Redesigning a minibinder against an actinomycete ester cyclase

The target, an ester cyclase from Actinomycetes: MTDIDSTTNADLEAFMHRFYTEFWNTGNVAAADDMIAEDLIHEFPPGWPTGREGFKKLVLTWRDAFPDLHEHVEFVMADGNRVLSRFRLTGTHQGNFYGIAPTGRSIDIHGVDVARLEDGKIVEYFYHEDTFGLFRQLGAFPEDYGSVAGTAVTSDEQSVTPR

The starting 72-residue minibinder: MESKYFNDEEEFDEFIEKLEKDPGFQRYFSSSSEAFDEDLDYIWAALVKFEGKYYLIFALKDNIYAFLKLKQ

Folding the sequences together gives this model.
Amino acid sequence: MTDIDSTTNADLEAFMHRFYTEFWNTGNVAAADDMIAEDLIHEFPPGWPTGREGFKKLVLTWRDAFPDLHEHVEFVMADGNRVLSRFRLTGTHQGNFYGIAPTGRSIDIHGVDVARLEDGKIVEYFYHEDTFGLFRQLGAFPEDYGSVAGTAVTSDEQSVTPR
Amino acid sequence: MESKYFNDEEEFDEFIEKLEKDPGFQRYFSSSSEAFDEDLDYIWAALVKFEGKYYLIFALKDNIYAFLKLKQ
């Protein structure tokens, strides 16, 4: 089964590169219909659509805030029907992002995706990105964040200097 | 709610568990440094919404834990 397994891995890797170039990096949500299962397994915030429609909302949420959003794939690795992608995510903050007014600041954060594919479509997807670094790069931390250590209220807590 | 800081993981966990039971608490997305091949300052972080405002909750490697009100 080596030829089939080898071809399948290369096909999965090519699929994921196409997913980023044709969907995520463009915001072309119609492309999702060919690449993502309707009942996609992914955990979205409460009140969001589920499945493929939730994922369309996700990409638009990011691109509304960062119109030049770009996921730079560093590598893709397939094993069976699962694909891991390591990426850097860049963009310029030019729209509202979770209540944060446009700052004009740039982001450049790392992340990893894991996708499970069946019948040529993504059926399960989860990701991790540098969420802490993201909001730090946006300048979204309160102004007193760096000066709070040693002055915080400590009813069983201690003020600490953030990094 | 104003930002809160902790240096005891159990106290932080209890605080977060209490907030998670509140129907106004919404977790949006999170990350763990264990998912990256990077030497990052933090263990995990999550974006949450509580009482109409956005917060970042996080754990740093030096036993620093926070529920941080974002500028918005």

The binder's strands lie against a largely hydrophobic target surface formed by Tyr98, Phe132, Phe135, Phe141 and Tyr145, while its second strand and following loop meet the target's more polar stretch from His128 to Thr131. All structures and binding effects here are computed, not measured.

The first step changes binder aspartate 37 to glutamine, which is predicted to impair binding. The loop aspartate grazes target Arg86, whereas glutamine has no lasting contact. Losing a weak charge attraction may be the cost, and the starting design remains the current lead.

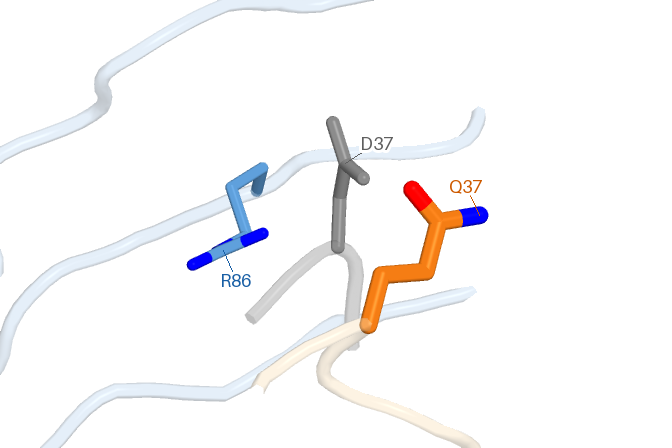
Aspartate 37 to glutamine near target Arg86, with the old side chain gray, the new one orange and target residues blue. In every panel, a dashed line is a polar contact in that particular model; a bond that most other predictions lack is treated as absent in the text.

With glutamine 72 to tyrosine, at the binder's C-terminus, computed binding goes down. The ring rests against target Gly99 and Ile100, where glutamine only brushed Gly99. However, binder Ser31 loses packing with target Glu129, and binder Ala45 with Thr131, perhaps outweighing that gain. The replacement is dropped.

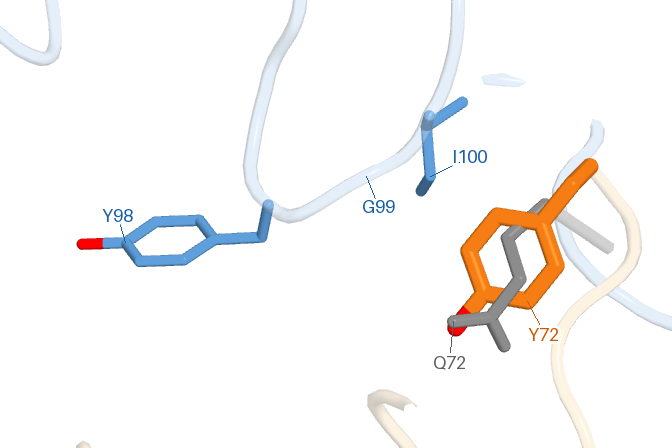
Glutamine 72 to tyrosine beside target Tyr98, Gly99 and Ile100.

The next step combines phenylalanine 29 to methionine, serine 32 to asparagine, glutamate 38 to proline and isoleucine 43 to aspartate. It is predicted to improve binding and becomes the current lead. On the binder's second strand, Met29 keeps target Tyr98, Thr131 and Phe135, gives up Glu129 and Leu134, and reaches Trp62. A flexible hydrophobic chain may fit this aromatic pocket better than a rigid ring. Binder Asn32 retains the backbone hydrogen bond to target His128, and positions 38 and 43 stay off the interface. No single replacement can take the credit.

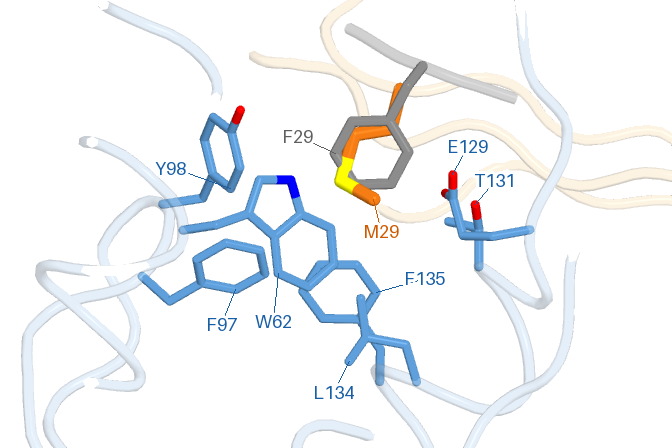
Phenylalanine 29 to methionine among target Trp62, Tyr98, Thr131 and Phe135.

Changing alanine 35 to lysine makes computed binding go up, so it joins the current lead. Both residues lie against target His128 from a binder loop, and lysine's longer chain may cover the ring better. Elsewhere, binder Ala45 regains target Thr131 while binder Gln26 loses Pro46, so the cause is uncertain.

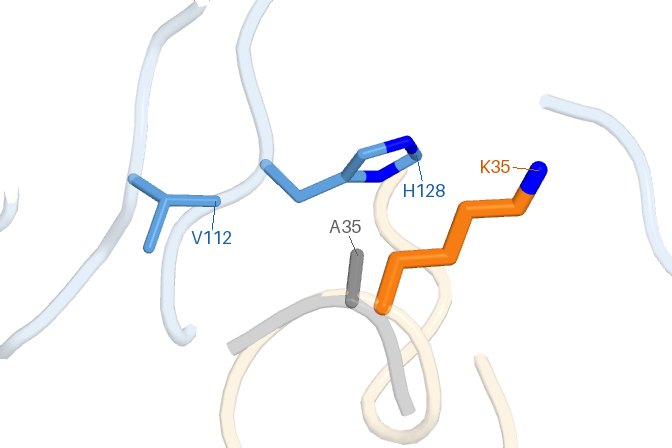
Alanine 35 to lysine near target Val112 and His128.

Together, glutamate 9 to methionine, leucine 56 to valine and leucine 70 to histidine are predicted to impair binding severely, and are discarded. No reliable bound arrangement emerges. In the current lead, binder Leu56 on the fourth strand meets target Phe132, Phe135 and Phe141, and Leu70 meets Phe135 and Ala140. Shortening one and making the other polar plausibly undermines this hydrophobic cluster. Helical position 9 had no steady contact.

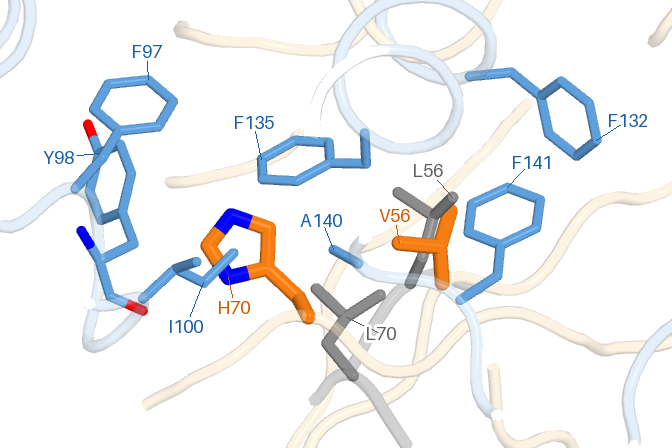
Leucine 56 to valine and leucine 70 to histidine, overlaid on the earlier pose, near target Phe132, Phe135, Ala140 and Phe141.

For phenylalanine 36 to histidine, leucine 47 to lysine, phenylalanine 58 to aspartate and leucine 70 to isoleucine, computed binding goes down sharply. The model cannot place this binder with confidence, and the set is dropped. Binder Leu47 had covered target Tyr98 and Phe135, and Phe58 had covered Phe132 and Tyr145. Burying charges there is a likely problem, though the changes at 36 and 70 also alter contacting residues.

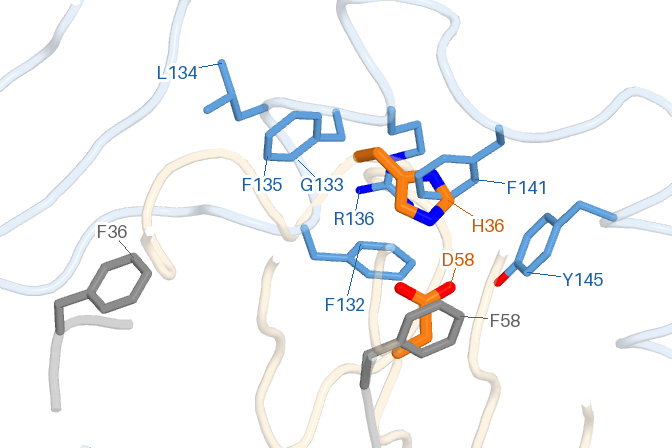
Phenylalanine 36 to histidine and phenylalanine 58 to aspartate, overlaid on the earlier pose, with target Phe132, Phe135 and Tyr145.

Glutamate 34 to histidine, aspartate 41 to tryptophan and leucine 68 to tryptophan are predicted to impair binding greatly and are not kept. The binding mode becomes uncertain. Binder Glu34 had no stable partner, but Asp41 formed a salt bridge with target Arg136, which tryptophan cannot do. Binder Leu68, on the fifth strand, nestled against target Phe141, Pro142 and Tyr145, where an indole may be too bulky.

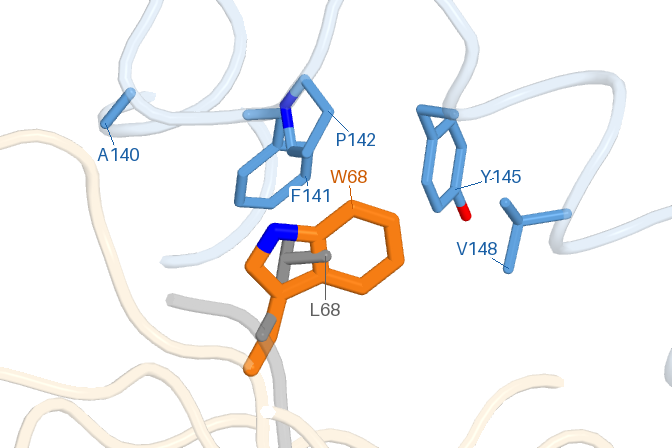
Leucine 68 to tryptophan by target Phe141, Pro142 and Tyr145.

A step with glutamate 9 to glycine, methionine 29 to alanine, leucine 68 to valine and lysine 71 to glutamate sends computed binding far down and is set aside. The binder shifts on the target. Its Ala29 no longer reaches the aromatic pocket, Val68 keeps only target Phe141, and position 9 stays out of contact. Binder Lys71 had hydrogen bonds to the target backbone at Gly139 and Ala140 and a salt bridge to Glu143. Glutamate, possibly repelled by Glu143, touches Gly99 instead.

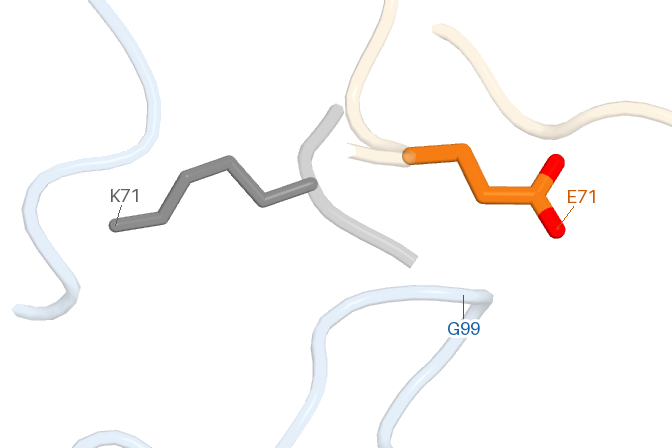
Lysine 71 to glutamate near target Gly99, with the old binder overlaid on the new pose.

Combining tyrosine 5 to leucine, glutamate 34 to serine, leucine 56 to lysine and isoleucine 64 to asparagine is predicted to impair binding heavily, leaving the current lead unchanged. No dependable complex is found. Binder Lys56 would bring a charge among the target's phenylalanines, and position 5 loses the ring that lay against target Tyr145 and Val148. Either could matter, whereas positions 34 and 64 had no steady contacts to lose.

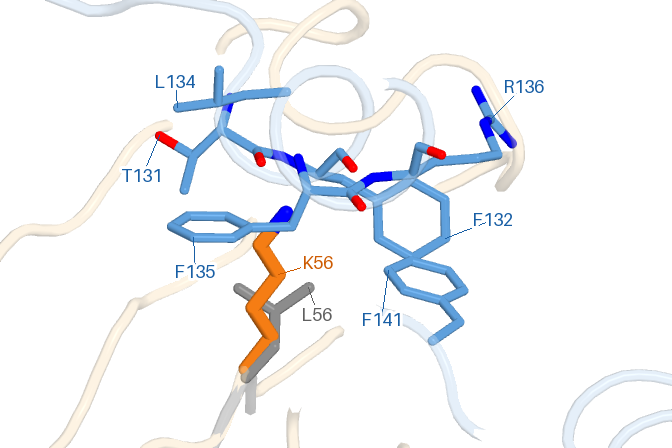
Leucine 56 to lysine, overlaid on the earlier pose, among target Phe132, Phe135 and Phe141.

After aspartate 8 to asparagine, leucine 60 to methionine, tyrosine 65 to isoleucine and leucine 68 to valine, computed binding goes down steeply, and none is retained. Binder position 60 lets go of target Phe132, and Val68 holds only Pro142, suggesting thinner coverage of the aromatic surface. Positions 8 and 65 make no lasting contact either way, though they could affect the fold.

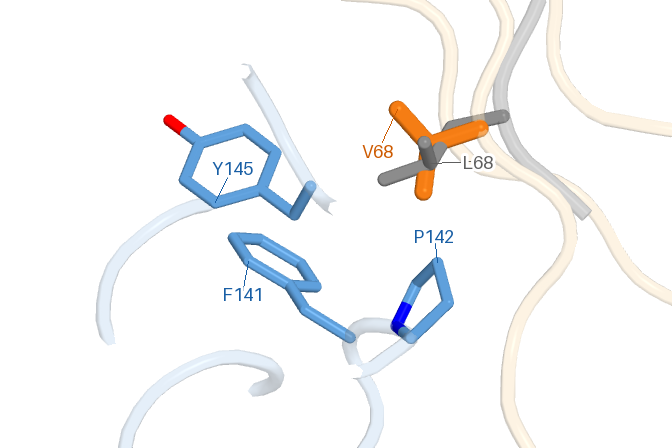
Leucine 68 to valine facing target Phe141, Pro142 and Tyr145.

Leucine 68 to isoleucine, on its own, is predicted to impair binding and is dropped. The binder keeps target Phe141 and Pro142 but loses Tyr145. Isoleucine, like valine, branches close to the backbone, so leucine's shape seems to matter as well as its hydrophobicity.

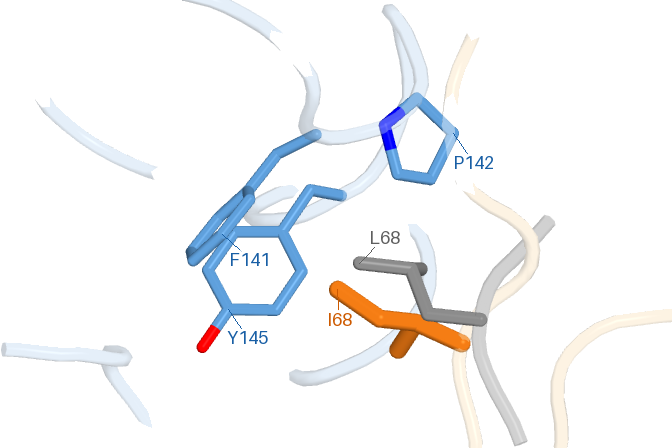
Leucine 68 to isoleucine alongside target Phe141, Pro142 and Tyr145.

With serine 30 to lysine, serine 31 to histidine and lysine 69 to arginine, computed binding goes down a long way, so the current lead stands. Binder His31 hydrogen bonds to target Thr131 but loses serine's bond to the Glu129 backbone. Lys30 has no steady partner, and Arg69 only skims the target. The binder moves, its Met29 leaving target Phe135 and its Lys71 losing Gly139 and Glu143. Larger side chains on the second strand may push it out of position.

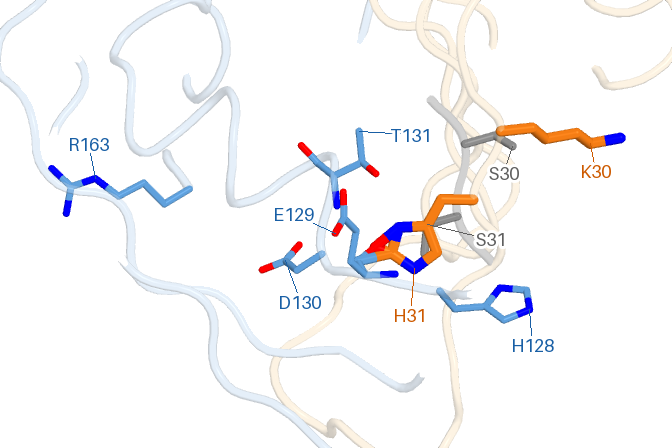
Serine 31 to histidine and serine 30 to lysine along target His128 to Thr131.

The set of methionine 29 to tyrosine, serine 30 to aspartate, glutamate 34 to threonine and leucine 68 to arginine is predicted to impair binding drastically and is discarded. Without a trustworthy complex, explanations are tentative. Binder Tyr29 may crowd its pocket, Asp30 puts a negative charge near the target's acidic stretch, and Arg68 puts a positive one at a hydrophobic contact.

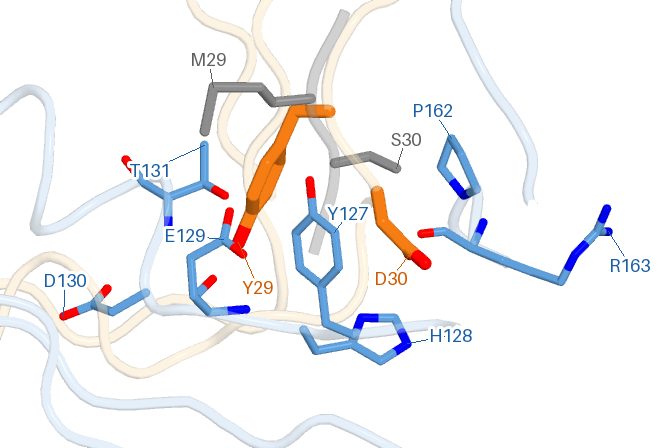
Methionine 29 to tyrosine and serine 30 to aspartate, overlaid on the earlier pose, near target His128 to Thr131.

Serine 3 to asparagine makes computed binding go down and is not kept. This binder loop residue still grazes target Pro142 and now also Asp144. Binder Asp37 gains a salt bridge to target Arg86, but binder Lys71 loses its links to Gly139 and Glu143. The local contacts explain little.

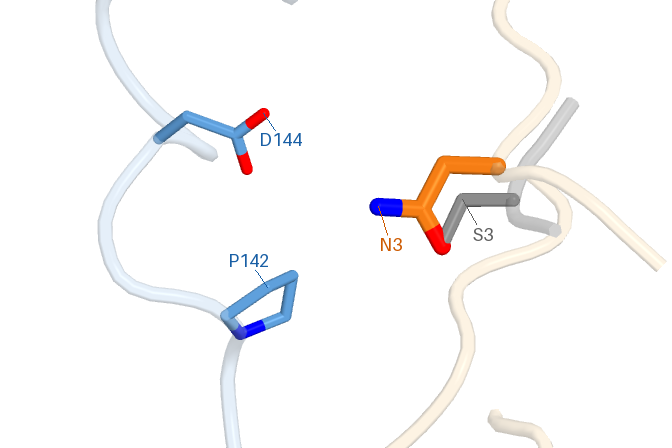
Serine 3 to asparagine near target Pro142 and Asp144.

Arginine 27 to isoleucine, phenylalanine 36 to isoleucine and isoleucine 64 to leucine are predicted to improve binding, giving a new current lead. Binder Ile36 gives up target Gly111 and Val112 but keeps His110, His128, Glu129, Asp130 and its backbone hydrogen bond to Arg86, so a ring seems unnecessary. Binder Leu64 picks up target Ala152, while Ile27 only brushes Pro45 and Pro46, as arginine did. Binder Met29 also regains target Glu129. The benefit cannot be divided among the replacements.

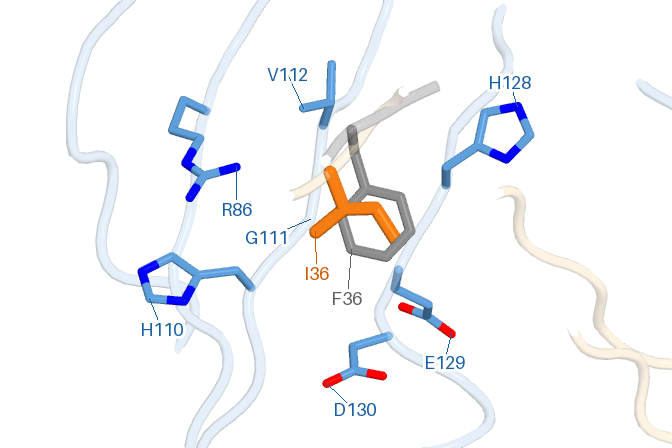
Phenylalanine 36 to isoleucine with target Arg86, His110 and His128 to Asp130.

For tyrosine 5 to tryptophan, tyrosine 28 to serine, leucine 40 to alanine and aspartate 41 to valine, computed binding goes down, and the set is dropped. Binder Trp5 adds target Ala149, but Ser28 loses Pro45, Ala40 loses a faint contact with Asp130, and Val41 trades the Arg136 salt bridge for contact with Phe132. The new hydrophobic contacts apparently do not cover the losses.

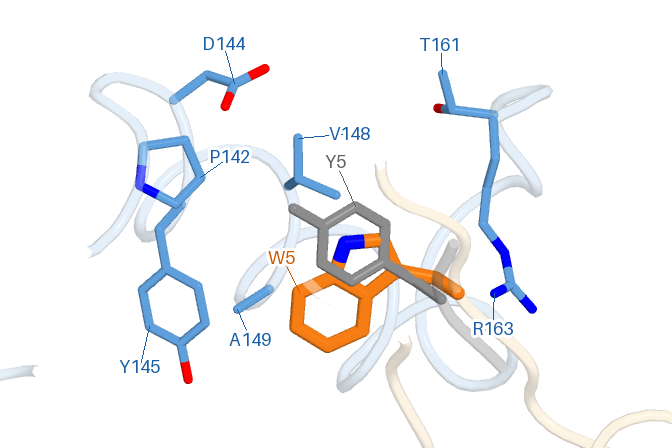
Tyrosine 5 to tryptophan beside target Tyr145, Val148 and Ala149.

The best design carries Ile27, Met29, Asn32, Lys35, Ile36, Pro38, Asp43 and Leu64. It is predicted to bind far better than the start, with a confidently modelled interface.

Its sequence is: MESKYFNDEEEFDEFIEKLEKDPGFQIYMSSNSEKIDPDLDYDWAALVKFEGKYYLIFALKDNLYAFLKLKQ

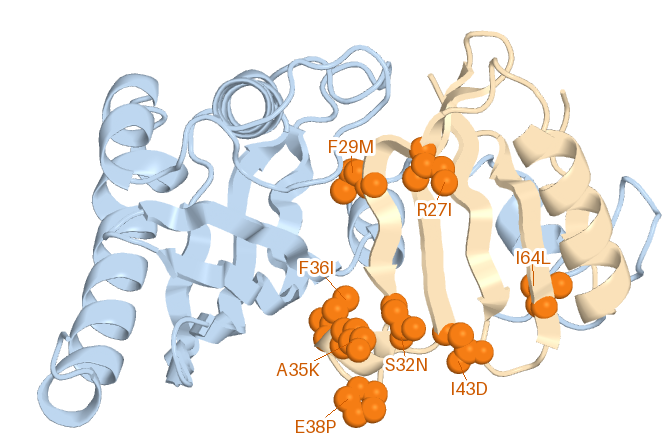
The final complex, with the target pale blue, the binder pale orange and side chains that differ from the start as orange spheres.

The predictions favor a well-fitted hydrophobic face over the target's aromatic residues: binder Met29 reaching toward Trp62, Leu47, Leu56 and Leu70 around Phe135, Phe58 and Leu60 on Phe132, and Leu68 touching Phe141, Pro142 and Tyr145. Around that face, they favor a small hydroxyl residue at binder position 31, lysine at 35 and a nonpolar chain at 36 by target His128, with binder Asp41 and Lys71 pairing with target Arg136 and Glu143.

They argue against charges or shortened side chains in the hydrophobic face, bulk at binder positions 30 and 31, early branching at 68 and removing the negative charge at 37. Most of this comes from combined replacements, so it is firmest at 35, 37 and 68, which are tested alone.